Designing a nanobody against YoeB

The target is the putative mRNA interferase YoeB from Cruoricaptor ignavus: MGQYFIEYSKRAAKDLKSLSTSSSPAIKKKIENLLEELENHPRKGIGSPERLKYYNGEIYSRTINKKDRLVYEILESEKVIIVVQFLGHYDDK

The starting nanobody, numbered sequentially along its chain, is: QVQLVESGGGLVQPGRSLRLSCAASGYSIEFNKMAWYRQAPGKQRELVASISLFDETDYADSVKGRFTISRDNGKNTVYLQMNSLKPEDTAVYYCNVINKRYWGQGTQVTVSS

The predicted pose of the binder on its target:
């Protein structure tokens, strides 16, 4: 039931600025929907959430498009989501 | 600590304009969905306008075409430009980060002849 607070890494903030100027309205809307879901239910929803198991912490990825995945870490005890990136793929091996 | 401070309200005649400001501190408004709400006496708070992290805006039907939400991330401030004010716009106006519980004190807007 709790609401999560989203924080952005330096890379994620840079990615968002790039997306703001370069992406289609459809992609922007999907990103907005993804972020809203993280605030409310970060483990399920659109973009095929996938737990990334090779890293320390509770890290997921969700699909934005063929090239780009939203990567984020859930800090459950603090109710914080750290968004790591929006552009490219995260190494999960 | 998070603090939201609204300003710019006042008493104005119908048809006039006001610009409200919401200065945030202890919290960055960049990359967050921000909103203005209003509450008239005896009524529930209602969403007036919102602005997404990509500057996409949405408005209540009653204010569409008359009000404009905007923001200045460098000043960490959200604005509401209110044109063609009507008596029905009389309310206390609050800014808020959507899905967060941070509210300011509000600013009173009174539209009367």

Every structure here, and every gain, loss or lack of change, is estimated by computation rather than measured.

1. The first nanobody mutant is p.Phe31Val + p.Ser52Arg + p.Lys100Arg. Phe31 in CDR1 rests against target Tyr8, Ala13, Leu16 and Lys17, Ser52 in CDR2 hydrogen-bonds to target Glu32, and Lys100 in CDR3 lies against target Phe5. The combination is expected to hurt, and the starting design remains the running best. No reliable binding arrangement emerges. Valine may be too small to replace the ring, though either arginine could also contribute.

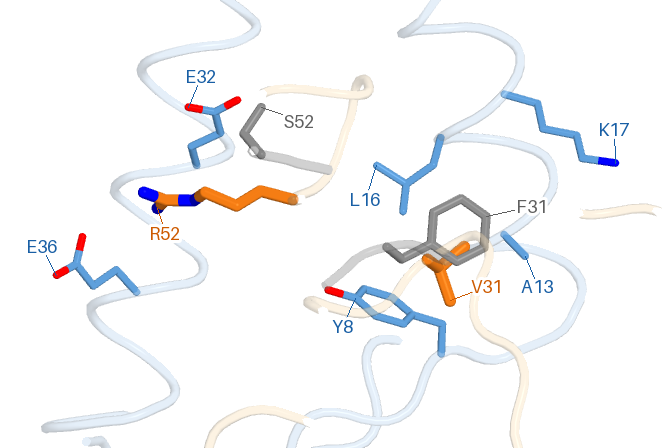
Binder p.Phe31Val + p.Ser52Arg near target Tyr8, Leu16, Lys17 and Glu32, with old side chains gray, new ones orange and target residues blue. Here and below, any dashes link polar atoms that lie close in one sampled model; the text counts only contacts that most of the models share.

2. In p.Glu30Thr + p.Phe54Gly + p.Lys100Tyr, the residues replaced are Glu30, salt-bridged to target Lys17, Lys100 on target Phe5, and CDR2's Phe54, which touches target Leu16, Leu19, Ser20, Lys28, Ile31 and Glu32. This mutant falls far behind in the prediction and cannot be placed with confidence. Glycine would empty a broad contact between two target helices, a plausible cause that these grouped mutations cannot establish.

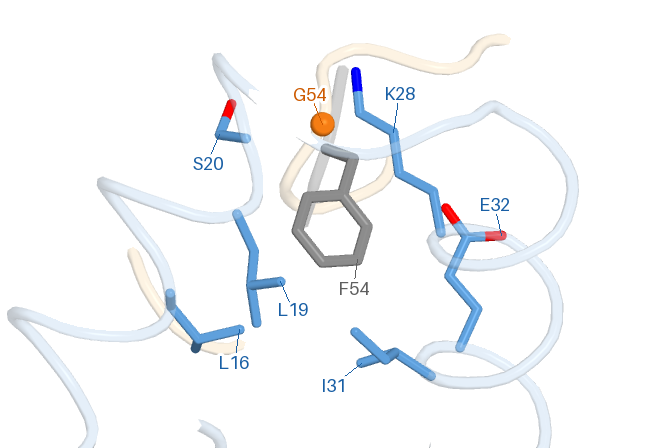
Binder p.Phe54Gly, overlaid on the earlier design's pose, near target Leu16, Ser20, Lys28 and Ile31.

3. Next, p.Ser52Thr + p.Phe54Ile + p.Glu56Ser alters three CDR2 residues. Ser52 bonds to target Glu32, Glu56 only grazes it, and Phe54 lies between the helices. The result is a poorer predicted binder with an uncertain position on the target. Threonine preserves the hydroxyl, so suspicion falls more on isoleucine, which is hydrophobic but lacks a ring's reach and flat face.

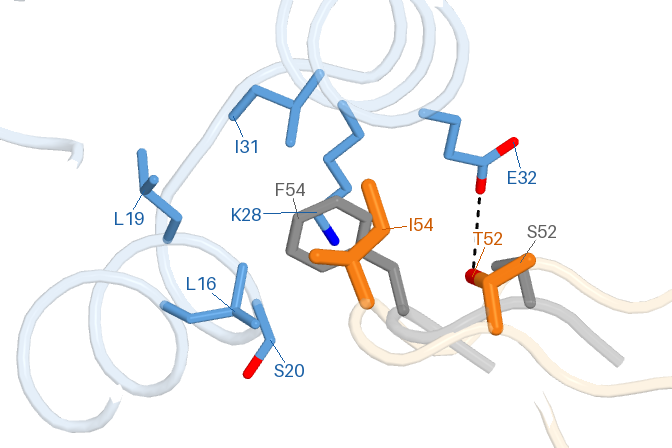
Binder p.Phe54Ile + p.Ser52Thr near target Leu16, Lys28, Ile31 and Glu32.

4. Mutant p.Ser52Asn + p.Leu53Arg + p.Phe54Tyr changes Ser52's bond to target Glu32, Leu53's contact with target Leu16 and Glu32, and the neighboring ring. It underperforms in silico, again without a dependable model of the complex. Arginine brings a charge to a partly hydrophobic site and may be the most disruptive of the three.

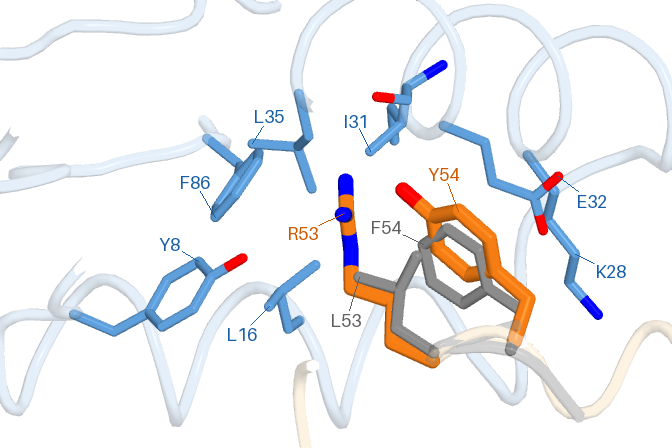
Binder p.Phe54Tyr + p.Leu53Arg, overlaid on the earlier design's pose, near target Leu16, Ile31, Glu32 and Leu35.

5. The pair p.Leu53Asn + p.Phe54Leu replaces two residues that both touch target Leu16 and Glu32. It is predicted to be damaging, and its contacts cannot be assigned. One side chain becomes polar and the other smaller, so hydrophobic coverage of the helices probably suffers.

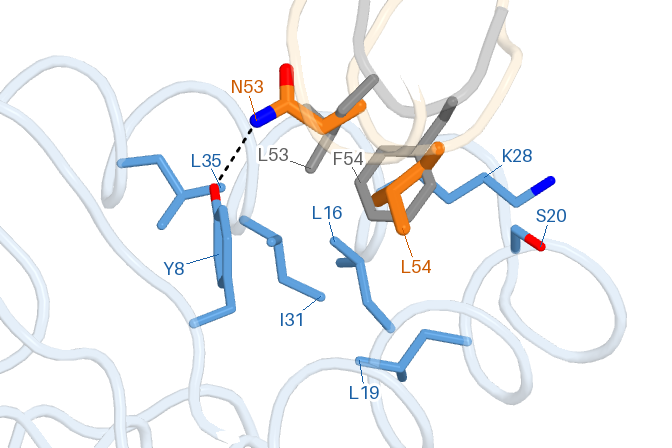
Binder p.Phe54Leu + p.Leu53Asn near target Leu16, Ser20, Ile31 and Leu35.

6. The single mutation p.Asn32Gln lengthens a CDR1 residue that has no lasting contact with the target. It comes out ahead in the prediction and becomes the running best. Gln32 hydrogen-bonds to the backbone of target Ile6, and binder Tyr102 gains contact with target Phe5. The extra methylene apparently lets the same amide group reach the target's strand.

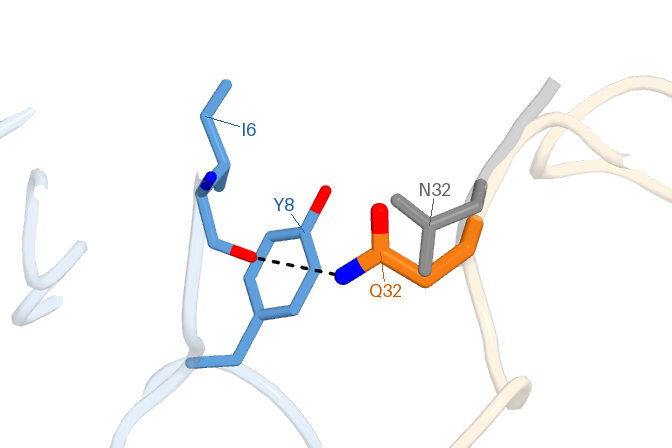
Binder p.Asn32Gln beside target Ile6 and Tyr8.

7. With Gln32 in place, p.Phe54Tyr + p.Lys100Val modifies the ring between the helices and the lysine on target Phe5. The pair is predicted to be tolerated, and the running best stands. Tyr54 keeps target Ser20, Lys28 and Glu32 and bonds to Lys28's backbone, but loses Leu16 and Ile31. Val100 still touches target Phe5, and binder Glu56 gains a salt bridge to target Lys28. New polar contacts may offset the lost hydrophobic ones.

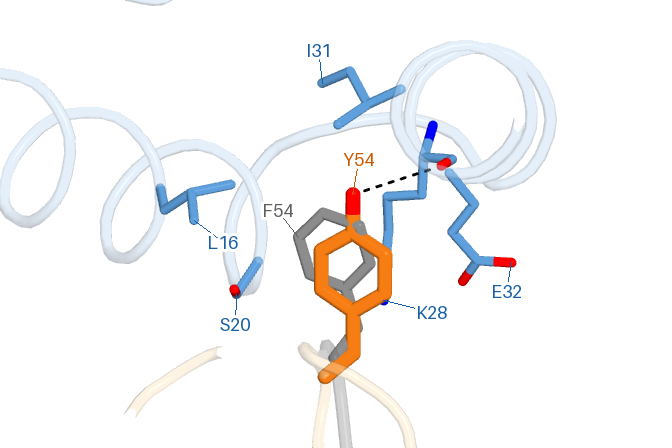
Binder p.Phe54Tyr among target Leu16, Ser20, Lys28, Ile31 and Glu32.

8. Mutant p.Phe31Leu + p.Phe54Leu exchanges two rings. Phe31 covers target Tyr8, Ala13, Leu16 and Lys17, with a backbone hydrogen bond to Tyr8, while Phe54 spans the helices. This is a much poorer predicted binder, with no trustworthy placement. Leucine is also hydrophobic, so size and shape seem to matter at one or both sites.

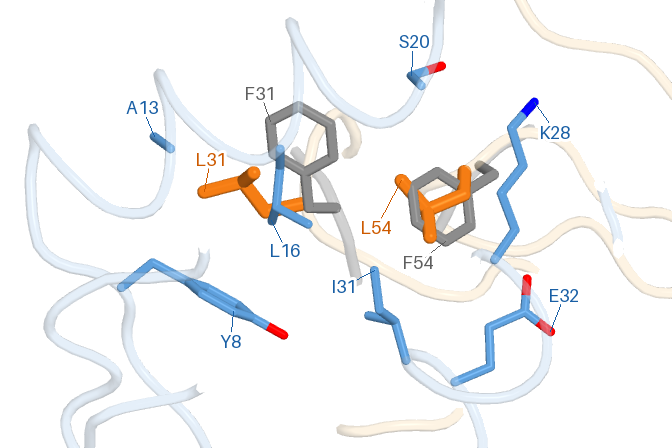
Binder p.Phe54Leu + p.Phe31Leu near target Tyr8, Ala13, Leu16 and Ile31.

9. Both mutations in p.Ser52Asn + p.Glu56Thr face target Glu32. Ser52 now only brushes it, and Glu56 holds a like charge nearby. The mutant outperforms the running best in silico and replaces it. Asn52 and Thr56 each hydrogen-bond to target Glu32, so neutral donors probably turn repulsion into attraction. Other contacts shift too: binder Lys33 gains a salt bridge to target Glu39 and Asn99 bonds to target Gly2's backbone, while Phe31 loses target Ala13.

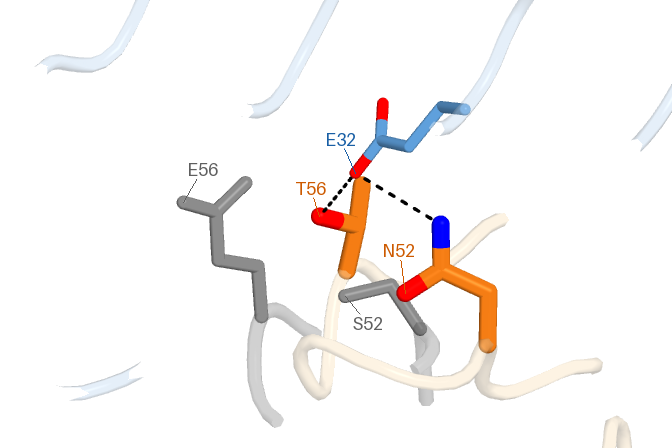
Binder p.Glu56Thr + p.Ser52Asn beside target Glu32.

10. In p.Lys33Arg + p.Ile98Val + p.Lys100Asn, the old residues are CDR1's Lys33, paired with target Glu39, and CDR3's Ile98 and Lys100, which respectively skim and rest on target Phe5. The prediction is essentially unchanged, so the mutant is not adopted. Each replacement keeps its predecessor's contact, which may explain the tie.

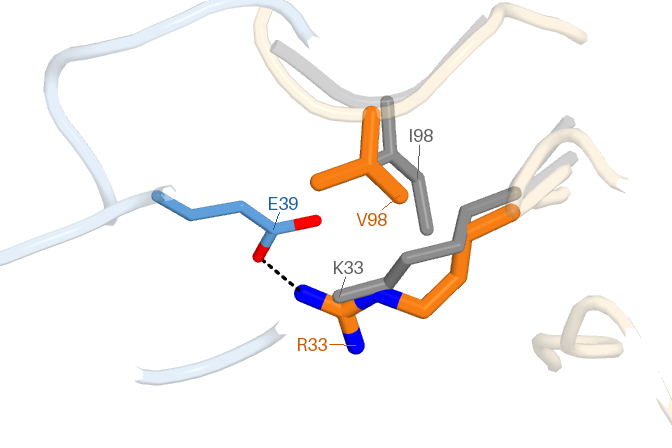
Binder p.Lys33Arg + p.Ile98Val, shown with target Glu39.

11. Mutant p.Glu30Asp + p.Phe31Tyr + p.Leu53Ile makes three conservative substitutions. Glu30 grazes target Lys17, Phe31 lies on target Tyr8, Leu16 and Lys17, and Leu53 touches target Leu16 and Leu35. Together they are predicted to be severely damaging, leaving no convincing complex. Isoleucine branches closer to the backbone than leucine and may fit poorly, but the three effects cannot be separated.

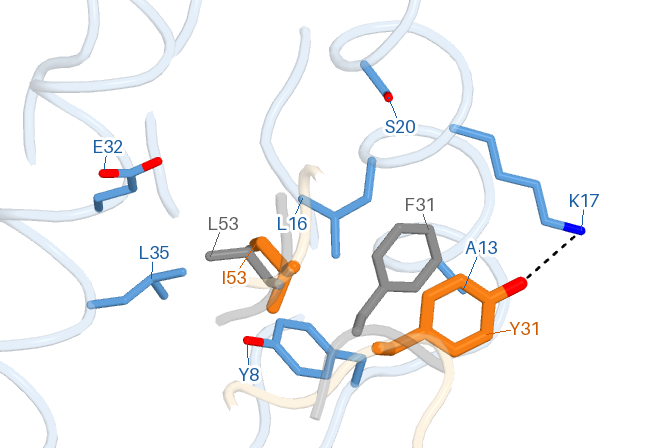
Binder p.Phe31Tyr + p.Leu53Ile near target Tyr8, Leu16, Lys17 and Leu35.

12. On its own, p.Asn52Lys puts a positive charge in place of a hydrogen-bond donor to target Glu32. It is expected to hurt and is set aside. Lys52 makes no stable target contact, and binder Asn99 loses its bond to the backbone of target Tyr4, although Phe31 regains target Ala13. Opposite charge is evidently not enough, perhaps because lysine is too long for this close approach.

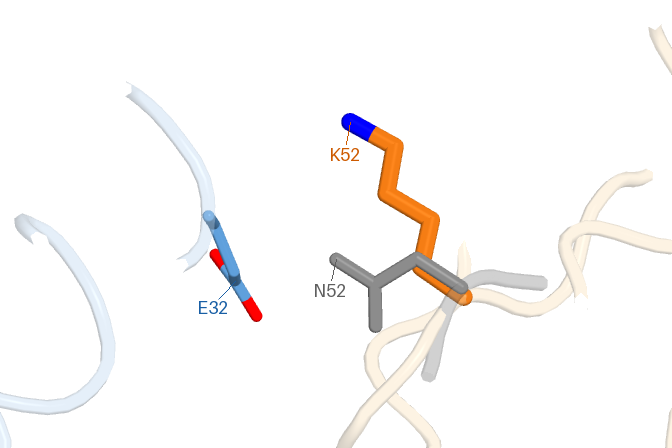
Binder p.Asn52Lys with target Glu32.

13. Mutant p.Asn52Thr + p.Ile98Val + p.Lys100Asn changes that same donor and the two CDR3 residues near target Phe5. It is a better predicted binder and becomes the running best. Thr52 both bonds to and nestles against target Glu32, while Val98 and Asn100 stay by target Phe5. Binder Phe31 regains target Ala13 and its backbone bond to Tyr8, but Lys33 loses its salt bridge. Since the CDR3 pair appeared in the neutral mutant 10, compact threonine is the likeliest contributor, though it is not tested alone.

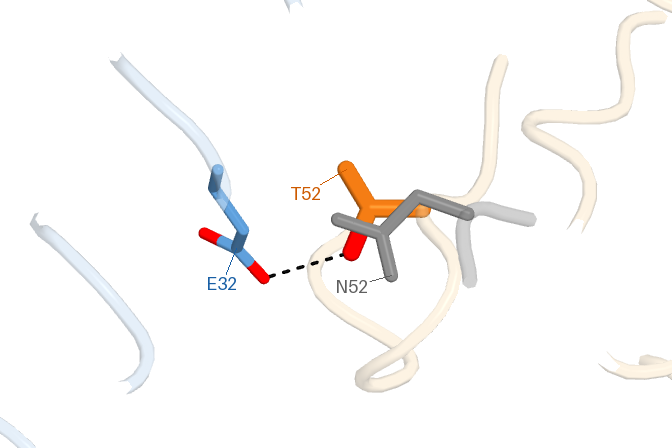
Binder p.Asn52Thr beside target Glu32.

14. Next comes p.Tyr27Leu + p.Phe54Leu + p.Thr56Asp. CDR1's Tyr27 rests on target Phe5, Phe54 on target Ser20, Lys28, Ile31 and Glu32, and Thr56 bonds to that same Glu32. The mutant underperforms badly in silico and has no well-supported position. Two rings are lost, and aspartate would restore a negative charge beside the target's glutamate, so several causes are plausible.

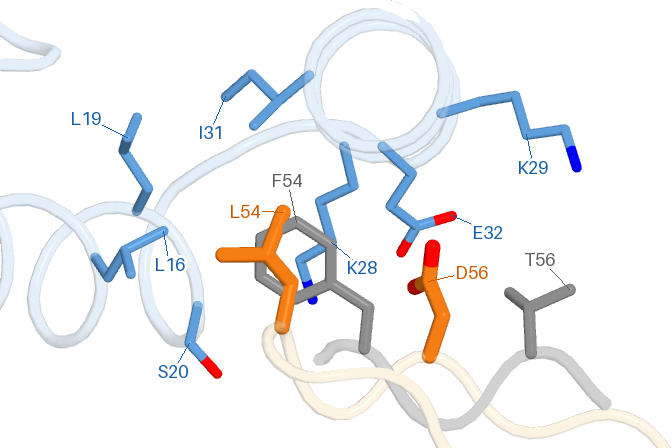
Binder p.Phe54Leu + p.Thr56Asp near target Ser20, Lys28, Ile31 and Glu32.

15. The pair p.Phe31Met + p.Leu53Ile replaces the ring on target Tyr8, Ala13, Leu16 and Lys17 and the leucine on target Leu16 and Leu35. It comes out far behind in the prediction. Met31 loses target Lys17 and the backbone bond to Tyr8, Ile53 loses target Leu35, and binder Gln32 no longer bonds to target Ile6. Poorer hydrophobic fit may loosen the neighboring contacts with the strand.

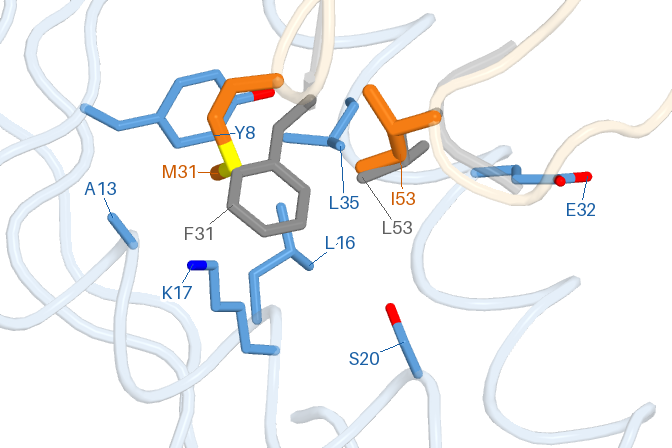
Binder p.Phe31Met + p.Leu53Ile near target Tyr8, Leu16, Lys17 and Leu35.

16. In p.Leu53Ile + p.Val97Asn + p.Val98Phe, Leu53 starts on target Leu16 and Leu35, CDR3's Val97 on target Phe5, and Val98 at the fringe of target Phe5 and Glu39. The set is expected to hurt greatly. All three new residues only skim the target, binder Thr56 loses its bond to target Glu32, and Asn100 leaves target Phe5. Every mutant containing Ile53 has fared much worse in the prediction, suggesting that leucine's shape matters, although other mutations always accompany it.

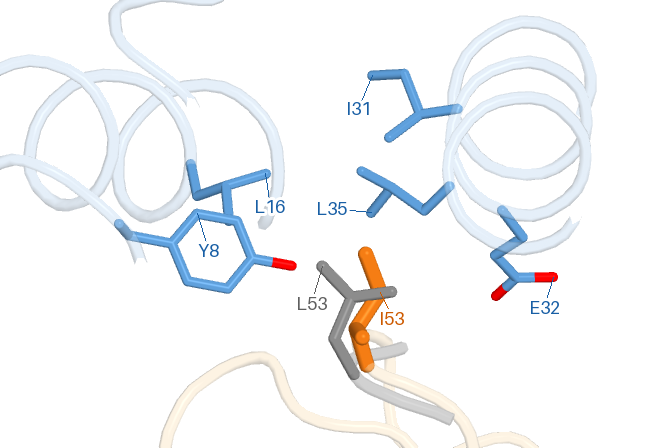
Binder p.Leu53Ile near target Leu16, Ile31 and Leu35.

17. Mutant p.Lys33Arg + p.Asp55Gly + p.Asp58Ser replaces Lys33, now only glancing off target Glu36 and Glu39, and two CDR2 aspartates with no persistent target contact. It is predicted to be advantageous and becomes the running best. Arg33 lies against target Glu36 and forms a salt bridge with Glu39, while Gly55 and Ser58 make no lasting contact. Arginine may help by restoring a bridge that lysine still had in the parent of mutant 10. Removing two negative charges could also suit this acidic helix.

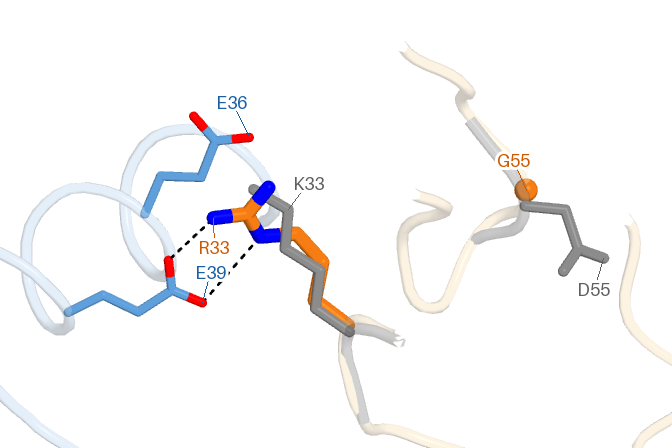
Binder p.Lys33Arg + p.Asp55Gly, shown with target Glu36 and Glu39.

18. Mutant p.Phe31Tyr + p.Gln32Lys alters the ring on target Tyr8, Ala13, Leu16 and Lys17 and the amide bonded to target Ile6's backbone. It comes out level in the prediction, and the running best stays. Tyr31 keeps its predecessor's contacts except target Ala13. Lys32 retains the backbone bond, touches target Tyr8 and forms a salt bridge with target Glu7, which binder Tyr27 also bonds to. A ring and a long donor seem sufficient here, and the added contacts bring no clear gain.

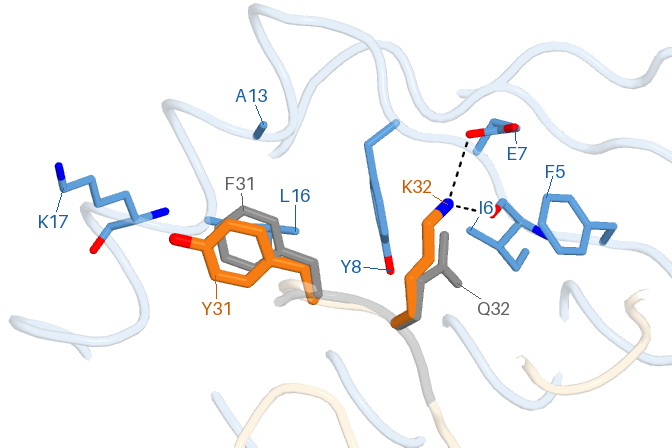
Binder p.Phe31Tyr + p.Gln32Lys near target Ile6, Glu7, Tyr8, Leu16 and Lys17.

The best design overall is mutant 17, a far better predicted binder than the start, with a confidently modelled interface. It carries p.Asn32Gln + p.Lys33Arg + p.Ser52Thr + p.Asp55Gly + p.Glu56Thr + p.Asp58Ser + p.Ile98Val + p.Lys100Asn.

Its sequence is: QVQLVESGGGLVQPGRSLRLSCAASGYSIEFQRMAWYRQAPGKQRELVASITLFGTTSYADSVKGRFTISRDNGKNTVYLQMNSLKPEDTAVYYCNVVNNRYWGQGTQVTVSS

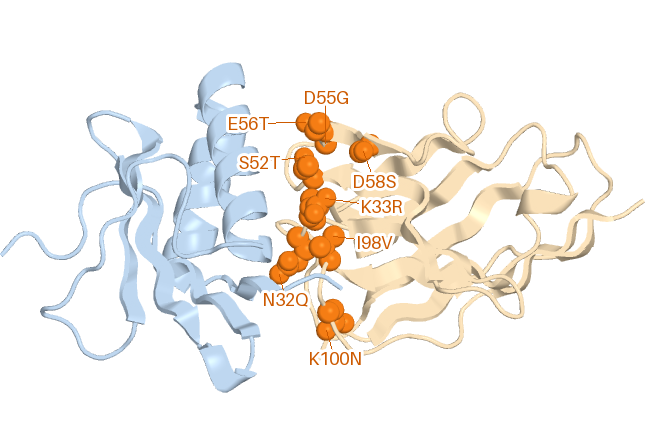
The whole final complex, with the target pale blue, the binder pale orange and side chains that differ from the start as orange spheres.

The predictions favor a hydrophobic center built from three binder positions. An aromatic ring at 31 covers target Tyr8, Ala13, Leu16 and Lys17, leucine at 53 meets target Leu16 and Leu35, and a ring at 54 lies against target Ser20, Lys28, Ile31 and Glu32. Tyrosine appears acceptable for either ring.

Around that center, they favor a long donor at binder position 32 to reach target Ile6's backbone, and a positive residue at 33 for target Glu39. Short, neutral donors such as threonine at 52 and 56 suit target Glu32. In CDR3, Val97 and Asn100 rest on target Phe5 and Asn99 bonds to target Tyr4's backbone, with position 100 accepting varied side chains.

The predictions argue against nonaromatic residues at binder positions 31 and 54, replacing Leu53, a long positive side chain at 52 and an acid at 56. Of these, only lysine at 52 is tested alone, and the rest are inferred from grouped mutations.